Substitutions in a minibinder against a viral DUF5872 domain-containing protein

The binder covers a largely helical surface of its target, a DUF5872 domain-containing protein from a viral metagenome. This surface mixes aliphatic and aromatic side chains with many arginines and lysines. All structures and changes in binding described here come from computational prediction, and none is a laboratory measurement.

Target sequence: MATRKQILRTYKSWRRNNPTTHQRTLQLKRCGKKCFLGSKKSFPICNAGSCKRSKGGIMSAYIRAREMTRRARDRTIEKHRAPYYYVIAKKAKTLLKRLFSSSRKTRKSRT

Starting binder sequence (64 residues): LSDEELLEYFIAFVENMHGEKGEELAKKIENRETGKKILAEYMENPENREDFLDFLSIFVPGVQ

Folding the sequences together gives this model.
Amino acid sequence: MATRKQILRTYKSWRRNNPTTHQRTLQLKRCGKKCFLGSKKSFPICNAGSCKRSKGGIMSAYIRAREMTRRARDRTIEKHRAPYYYVIAKKAKTLLKRLFSSSRKTRKSRT
Amino acid sequence: LSDEELLEYFIAFVENMHGEKGEELAKKIENRETGKKILAEYMENPENREDFLDFLSIFVPGVQ
Repeated sequence: MATRKQILRTYKSWRRNNPTTHQRTLQLKRCGKKCFLGSKKSFPICNAGSCKRSKGGIMSAYIRAREMTRRARDRTIEKHRAPYYYVIAKKAKTLLKRLFSSSRKTRKSRT
Repeated sequence: LSDEELLEYFIAFVENMHGEKGEELAKKIENRETGKKILAEYMENPENREDFLDFLSIFVPGVQ
């Protein structure tokens, strides 16, 4: 089970290392669409300068997509956009479940 | 899931859901009595409850 400290450390690292618009453009060319959960360069999930998806980036995408889904349902933004954001949130959640489950279980008990 | 474990996840949820403002709120919630009250109030709204339980389900098997 992931601890609060592990979850917070992951997200705080992302806030420092999320890619700029230019870095996202380079990631799309070099890494492809695997670094983005949304259309084009939206909802980035890889750290700047990397093609490896990060737990912090995926968490950020999950949180943002849930927020946008709710804003669409509450009519703060156009309601028809809710399915788009909901799908992004579901994709992110699936990835997070895999990553945190694997991370939780990879520590060896020794000594 | 203990009350303390639940509160720990709620603090993490708040910090992640509200960005910079969430960090300030999370510090207030670390007070155990205050945090339990805020969690209870948050969970009274069905949409808030759904969001938090969805977040929990990432880390805690069997949560719906």

The binder meets the target mainly through helices 1 and 4. Helix 1 lies against target Arg4, Ile7, Leu8, Tyr11 and Ile63, while helix 4 reaches target Tyr62, Arg66, Arg70, Lys93, Leu96 and Phe100, among others. Each mutant is made from the best design so far, called the parent, and is compared with it. Substitutions always refer to the binder.

With aspartate 54 to glutamine, predicted binding comes out weaker than for the parent. Asp54, in helix 4, forms salt bridges with target Arg66 and Lys93 and a hydrogen bond with Tyr62. Glutamine is longer and uncharged, so it probably suits this basic site less well. The mutant has no reliable modelled pose, however, which leaves its contacts unknown.

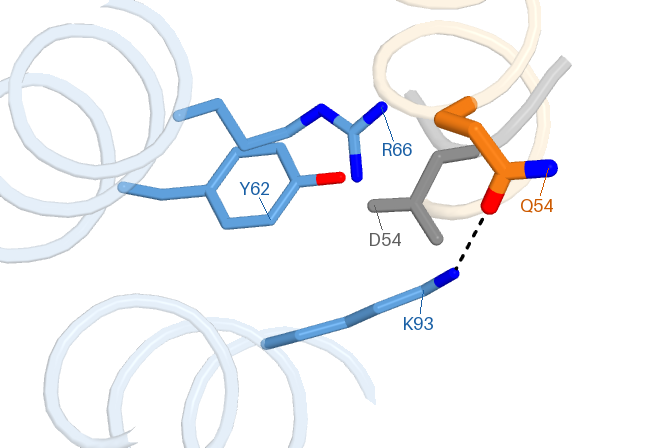
Aspartate 54 to glutamine beside target Tyr62, Arg66 and Lys93, with the old side chain gray, the new one orange and target residues blue, as throughout the close-ups. Only one of the repeated predictions is pictured each time, with dashes for its possible hydrogen bonds; the text goes by what most predictions agree on, which may be fewer bonds.

Consider methionine 17 to lysine, which tends to improve predicted binding. Both side chains pack from helix 1 against target Ile63, so the contacts do not explain the gain. Lysine may benefit from placing a positive charge near target Glu67, although no salt bridge appears in this mutant. Lys17 is carried forward.

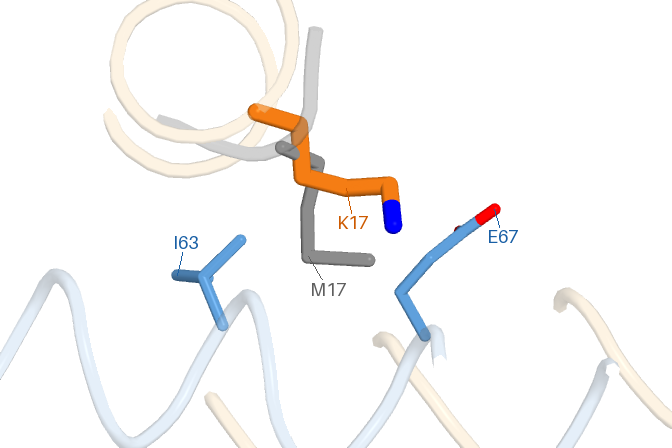
Methionine 17 to lysine, with target Ile63 and Glu67.

The combination of asparagine 16 to isoleucine and glutamate 24 to aspartate, compared with the parent, is predicted to enhance affinity. Ile16, in helix 1, keeps the asparagine's contacts with target Tyr11 and Ile63 and adds Leu8, while position 24 in helix 2 makes no lasting target contact in either form. Binder Glu15 and Glu23 gain salt bridges to target Lys12, though Ala12 and Phe55 lose some packing. A nonpolar side chain among nonpolar neighbours is the likelier source of the gain, but neither substitution is tested alone. Both enter the parent.

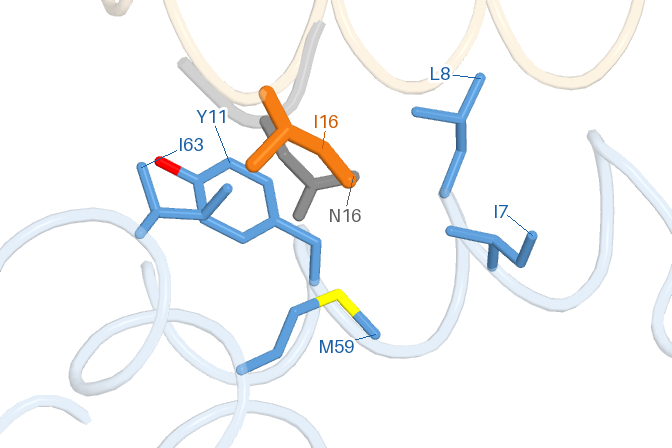
Asparagine 16 to isoleucine, with target Ile7, Leu8, Tyr11, Met59 and Ile63.

With phenylalanine 59 to methionine, modelled binding comes out far weaker than for the parent. Phe59, in helix 4, rests on target Ile7 and Phe100. Methionine touches both and also reaches target Met59, while binder Ile16 loses target Leu8. A flexible chain may fill this hydrophobic site less well than a flat, rigid ring, even when it touches more neighbours.

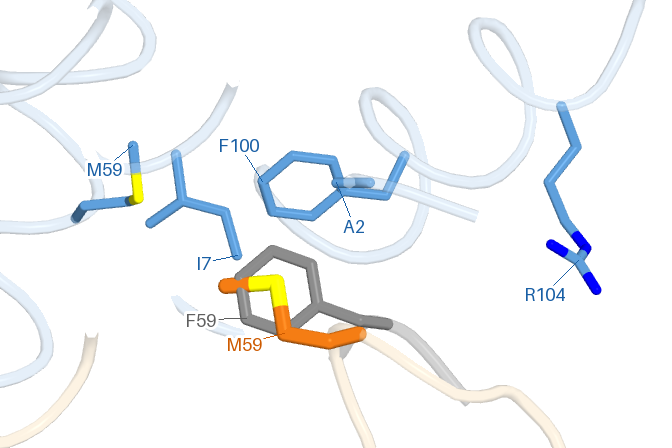
Phenylalanine 59 to methionine, with target Ala2, Ile7, Met59 and Phe100.

Consider glutamate 8 to aspartate, which tends to leave predicted binding alone. Either acid packs from helix 1 against target Arg4 and forms a salt bridge with it. The long, flexible arginine can presumably accommodate a shorter partner. The parent keeps Glu8.

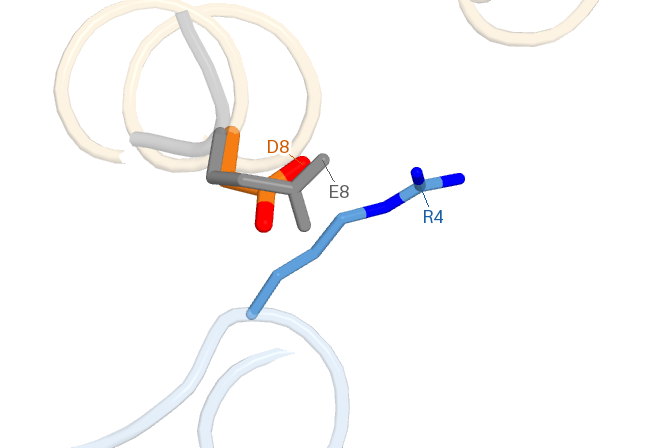
Glutamate 8 to aspartate, with target Arg4.

Pairing leucine 1 to phenylalanine with asparagine 48 to alanine is predicted to preserve the parent's affinity. The binder's first residue packs on target Met1 in either form. Ala48, in helix 4, gives up the asparagine's hydrogen bond to target Arg70, while binder Ala12 gains contact with target Arg4. The hydrogen bond seems dispensable, unless the changes offset each other. Neither substitution is retained.

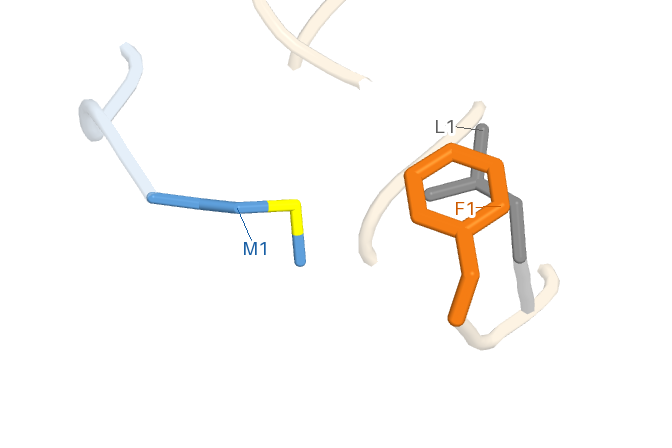
Leucine 1 to phenylalanine, with target Met1.

With tyrosine 9 to alanine, computed binding comes out weaker than for the parent. Tyr9, in helix 1, packs on target Ile7 and hydrogen bonds to the backbone of target Ala2. Alanine can do neither and only grazes target Met1, and binder Glu8 also loses its salt bridge to Arg4. New packing by binder Ala12 and Glu30 apparently cannot replace a side chain that supplies both a ring and a hydroxyl.

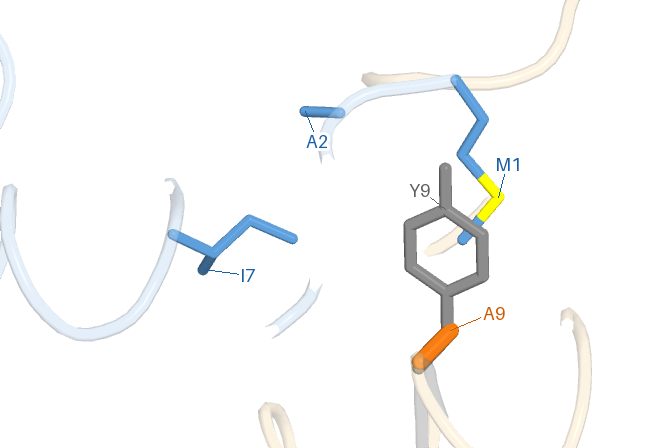
Tyrosine 9 to alanine, with target Met1, Ala2 and Ile7.

Consider isoleucine 16 to tyrosine, which tends to worsen predicted binding. The tyrosine keeps target Tyr11 and Ile63, trades Leu8 for Ile7, Gly56, Met59 and Ser60, and hydrogen bonds to Thr10 and the Tyr11 backbone. Meanwhile, binder Glu15 and Glu23 lose their salt bridges to target Lys12. The bulky ring may shift the binder at a cost that its wider reach does not repay.

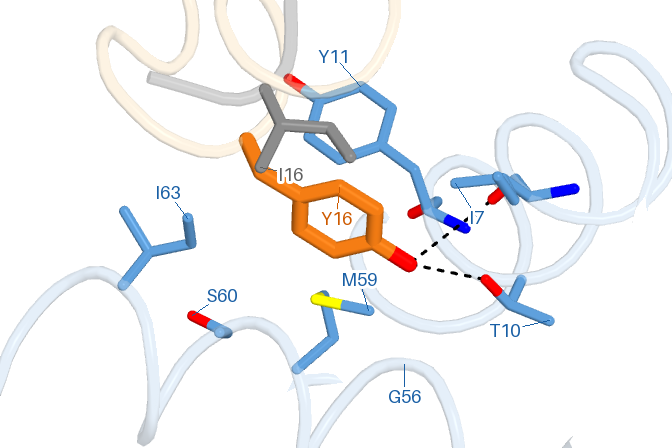
Isoleucine 16 to tyrosine, with target Ile7, Thr10, Tyr11, Met59 and Ile63.

Aspartate 51 to alanine, compared with the parent, is predicted to preserve affinity. Asp51, in helix 4, bridges target Arg66 and Arg70, whereas alanine only brushes Tyr62 and Arg66. Binder Glu47 and Asn48 also lose their links to Arg70. New salt bridges, from binder Glu50 to target Arg66 and from binder Lys17 to target Glu67, may compensate, suggesting that charges here can find alternative partners. The parent is unchanged.

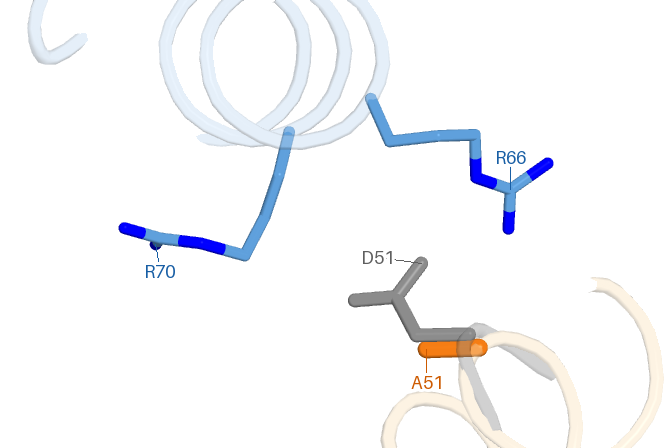
Aspartate 51 to alanine, with target Arg66 and Arg70.

With glutamate 23 to aspartate and serine 57 to tryptophan together, predicted binding comes out far weaker than for the parent. Glu23, in helix 2, pairs with target Lys12 and Arg15, and Ser57, in helix 4, hydrogen bonds to target Lys93. The shorter acid might fall short of its partners, or the large indole might crowd the lysine. The mutant cannot be placed on the target with confidence, and the effects of the substitutions cannot be separated.

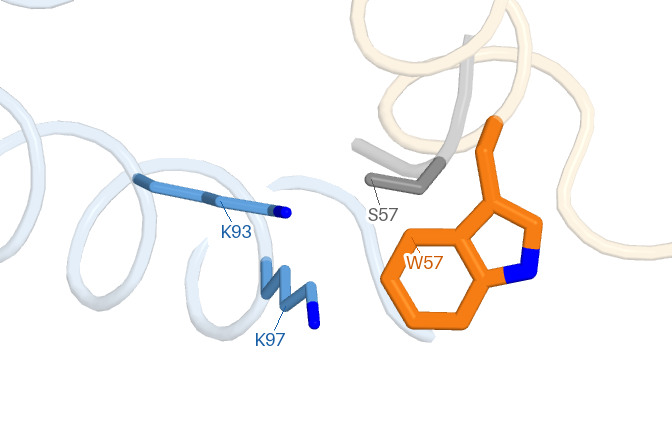
Serine 57 to tryptophan, with target Lys93 and Lys97.

Consider glutamate 8 to threonine, which tends to worsen modelled binding. Threonine still packs on target Arg4 but forms no salt bridge, and binder Glu23 loses its pairing with target Lys12. Since aspartate is tolerated here, the likely cost is the loss of a polar interaction with the arginine.

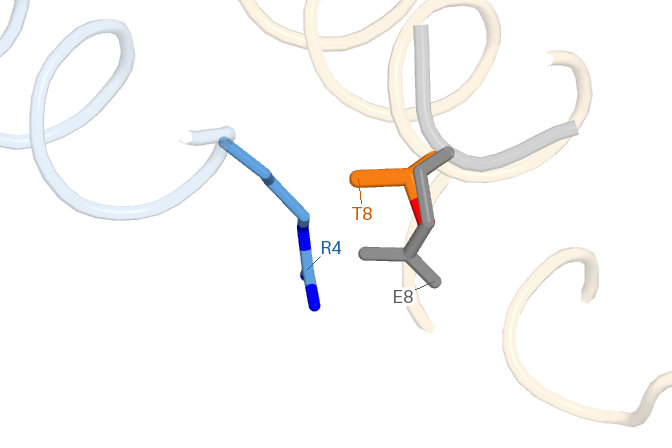
Glutamate 8 to threonine, with target Arg4.

Leucine 1 to phenylalanine combined with isoleucine 58 to phenylalanine is predicted to reduce affinity greatly relative to the parent. Phe1 makes no lasting contact with target Met1. Phe58, in helix 4, keeps the isoleucine's contacts with target Tyr62 and Leu96 but loses Lys93. The salt bridges from binder Asp54 to target Arg66 and from Glu47 to Arg70 disappear, and binder Lys17 pairs with target Glu67 but approaches the like-charged Arg70. Because Phe1 is tolerated in an earlier pair, displacement of helix 4 by the ring at 58 is plausible, though not isolated.

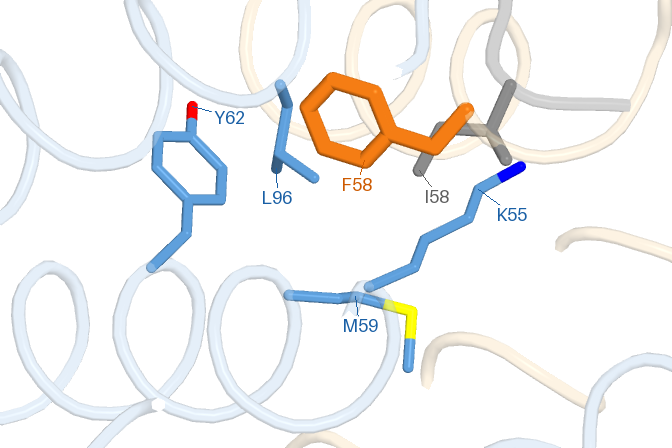
Isoleucine 58 to phenylalanine, with the old binder laid onto the new pose and target Lys55, Met59, Tyr62 and Leu96 drawn.

With histidine 18 to alanine, predicted binding comes out stronger than for the parent. Neither side chain has a lasting contact with the target, although binder Ala12 and Glu30 now pack on target Arg4. The effect is presumably indirect, perhaps because alanine favours the helical conformation of helix 1. Ala18 is carried forward.

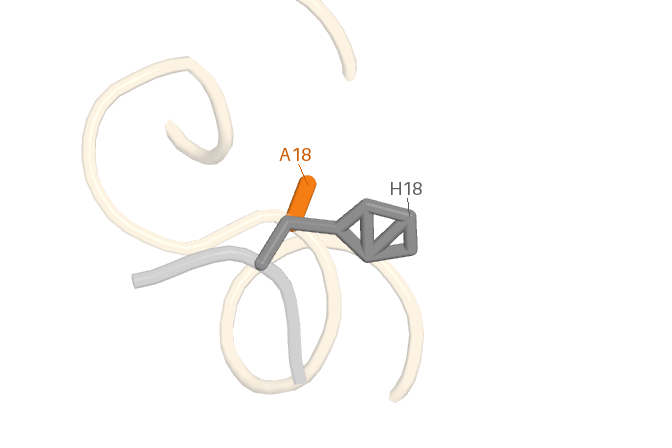
Histidine 18 to alanine, with no target residue close enough to be drawn.

Consider alanine 12 to glutamine, which tends to worsen predicted binding greatly. Ala12, in helix 1, sits against target Arg4 and Leu8. Glutamine keeps Leu8 and hydrogen bonds to Arg4, but binder Tyr9 moves onto Arg4 and loses both target Ile7 and its bond to the Ala2 backbone. The larger side chain probably disturbs the close fit of the helix.

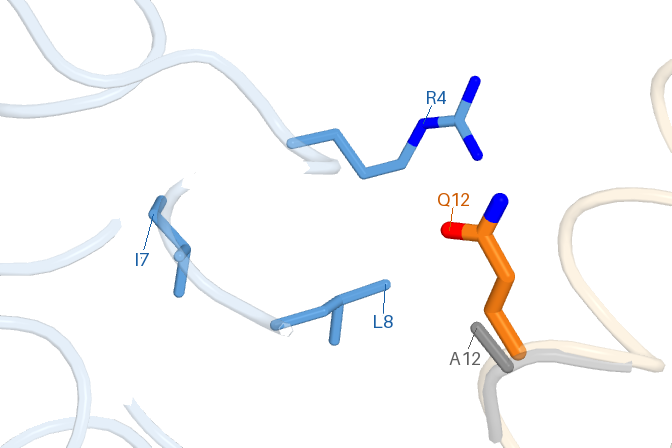
Alanine 12 to glutamine, with target Arg4, Ile7 and Leu8.

Glutamate 30 to leucine, compared with the parent, is predicted to reduce affinity. Glu30, in helix 2, packs on target Arg4 and forms a salt bridge with it, whereas leucine hardly reaches it. A nonpolar side chain offers nothing to the arginine's charge, which probably accounts for the loss.

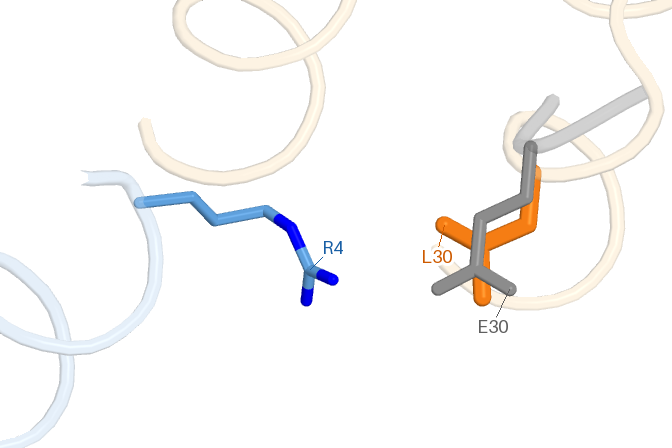
Glutamate 30 to leucine, with target Arg4.

With phenylalanine 59 to tyrosine, computed binding comes out far weaker than for the parent. Tyrosine keeps target Ile7 and Phe100 and adds Ala2 and Met59, while binder Val60 loses target Met1. The added hydroxyl finds no hydrogen bond partner on the target and may be costly to bury. Taken with the methionine mutant, this suggests a site selective for both shape and nonpolar character.

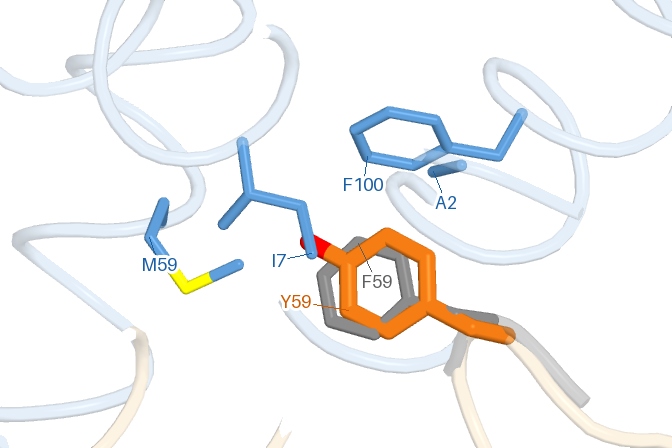
Phenylalanine 59 to tyrosine, with target Ala2, Ile7, Met59 and Phe100.

Consider glutamate 8 to glutamine with serine 57 to glutamine, a pair that tends to leave predicted binding alone. Gln8 still packs on target Arg4 and replaces the salt bridge with a hydrogen bond. Gln57 keeps the serine's hydrogen bond to target Lys93 and also packs against it. Barring offsetting effects, position 8 seems to need a polar link to Arg4, which threonine lacks, more than a charge. Neither substitution is retained.

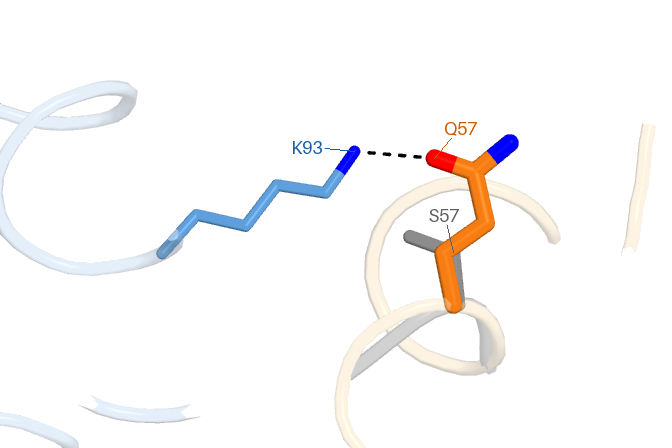
Serine 57 to glutamine, with target Lys93.

The best design overall carries asparagine 16 to isoleucine, methionine 17 to lysine, histidine 18 to alanine and glutamate 24 to aspartate. It is predicted to bind far better than the starting design, with a confidently modelled interface.

Final binder sequence: LSDEELLEYFIAFVEIKAGEKGEDLAKKIENRETGKKILAEYMENPENREDFLDFLSIFVPGVQ

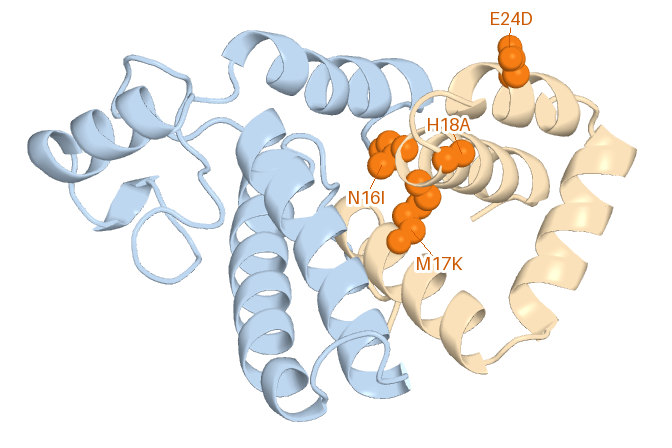
The whole final complex, with the target pale blue, the binder pale orange and the side chains that differ from the start as orange spheres.

Against this target, the predictions favour closely fitted nonpolar side chains flanked by acids. On helix 1, they prefer tyrosine at 9 for target Ile7 and the Ala2 backbone, a small alanine at 12, and isoleucine at 16 against target Leu8, Tyr11 and Ile63. On helix 4, they prefer phenylalanine at 59 against target Ile7 and Phe100, and probably isoleucine at 58 against Tyr62 and Leu96. Lys17 and Ala18 are also favoured, for less clear reasons.

Among the polar positions, the predictions favour aspartate at 54 for target Arg66 and Lys93, glutamate at 30 for target Arg4, and an acid or possibly glutamine at 8. Binder positions 48 and 51, facing target Arg70, appear more forgiving. The changes to avoid are added bulk at 12 or 16, and perhaps at 57 or 58, a hydroxyl or flexible chain at 59, and loss of the polar partners at 8, 30 and 54. Touching more of the target does not by itself improve predicted binding.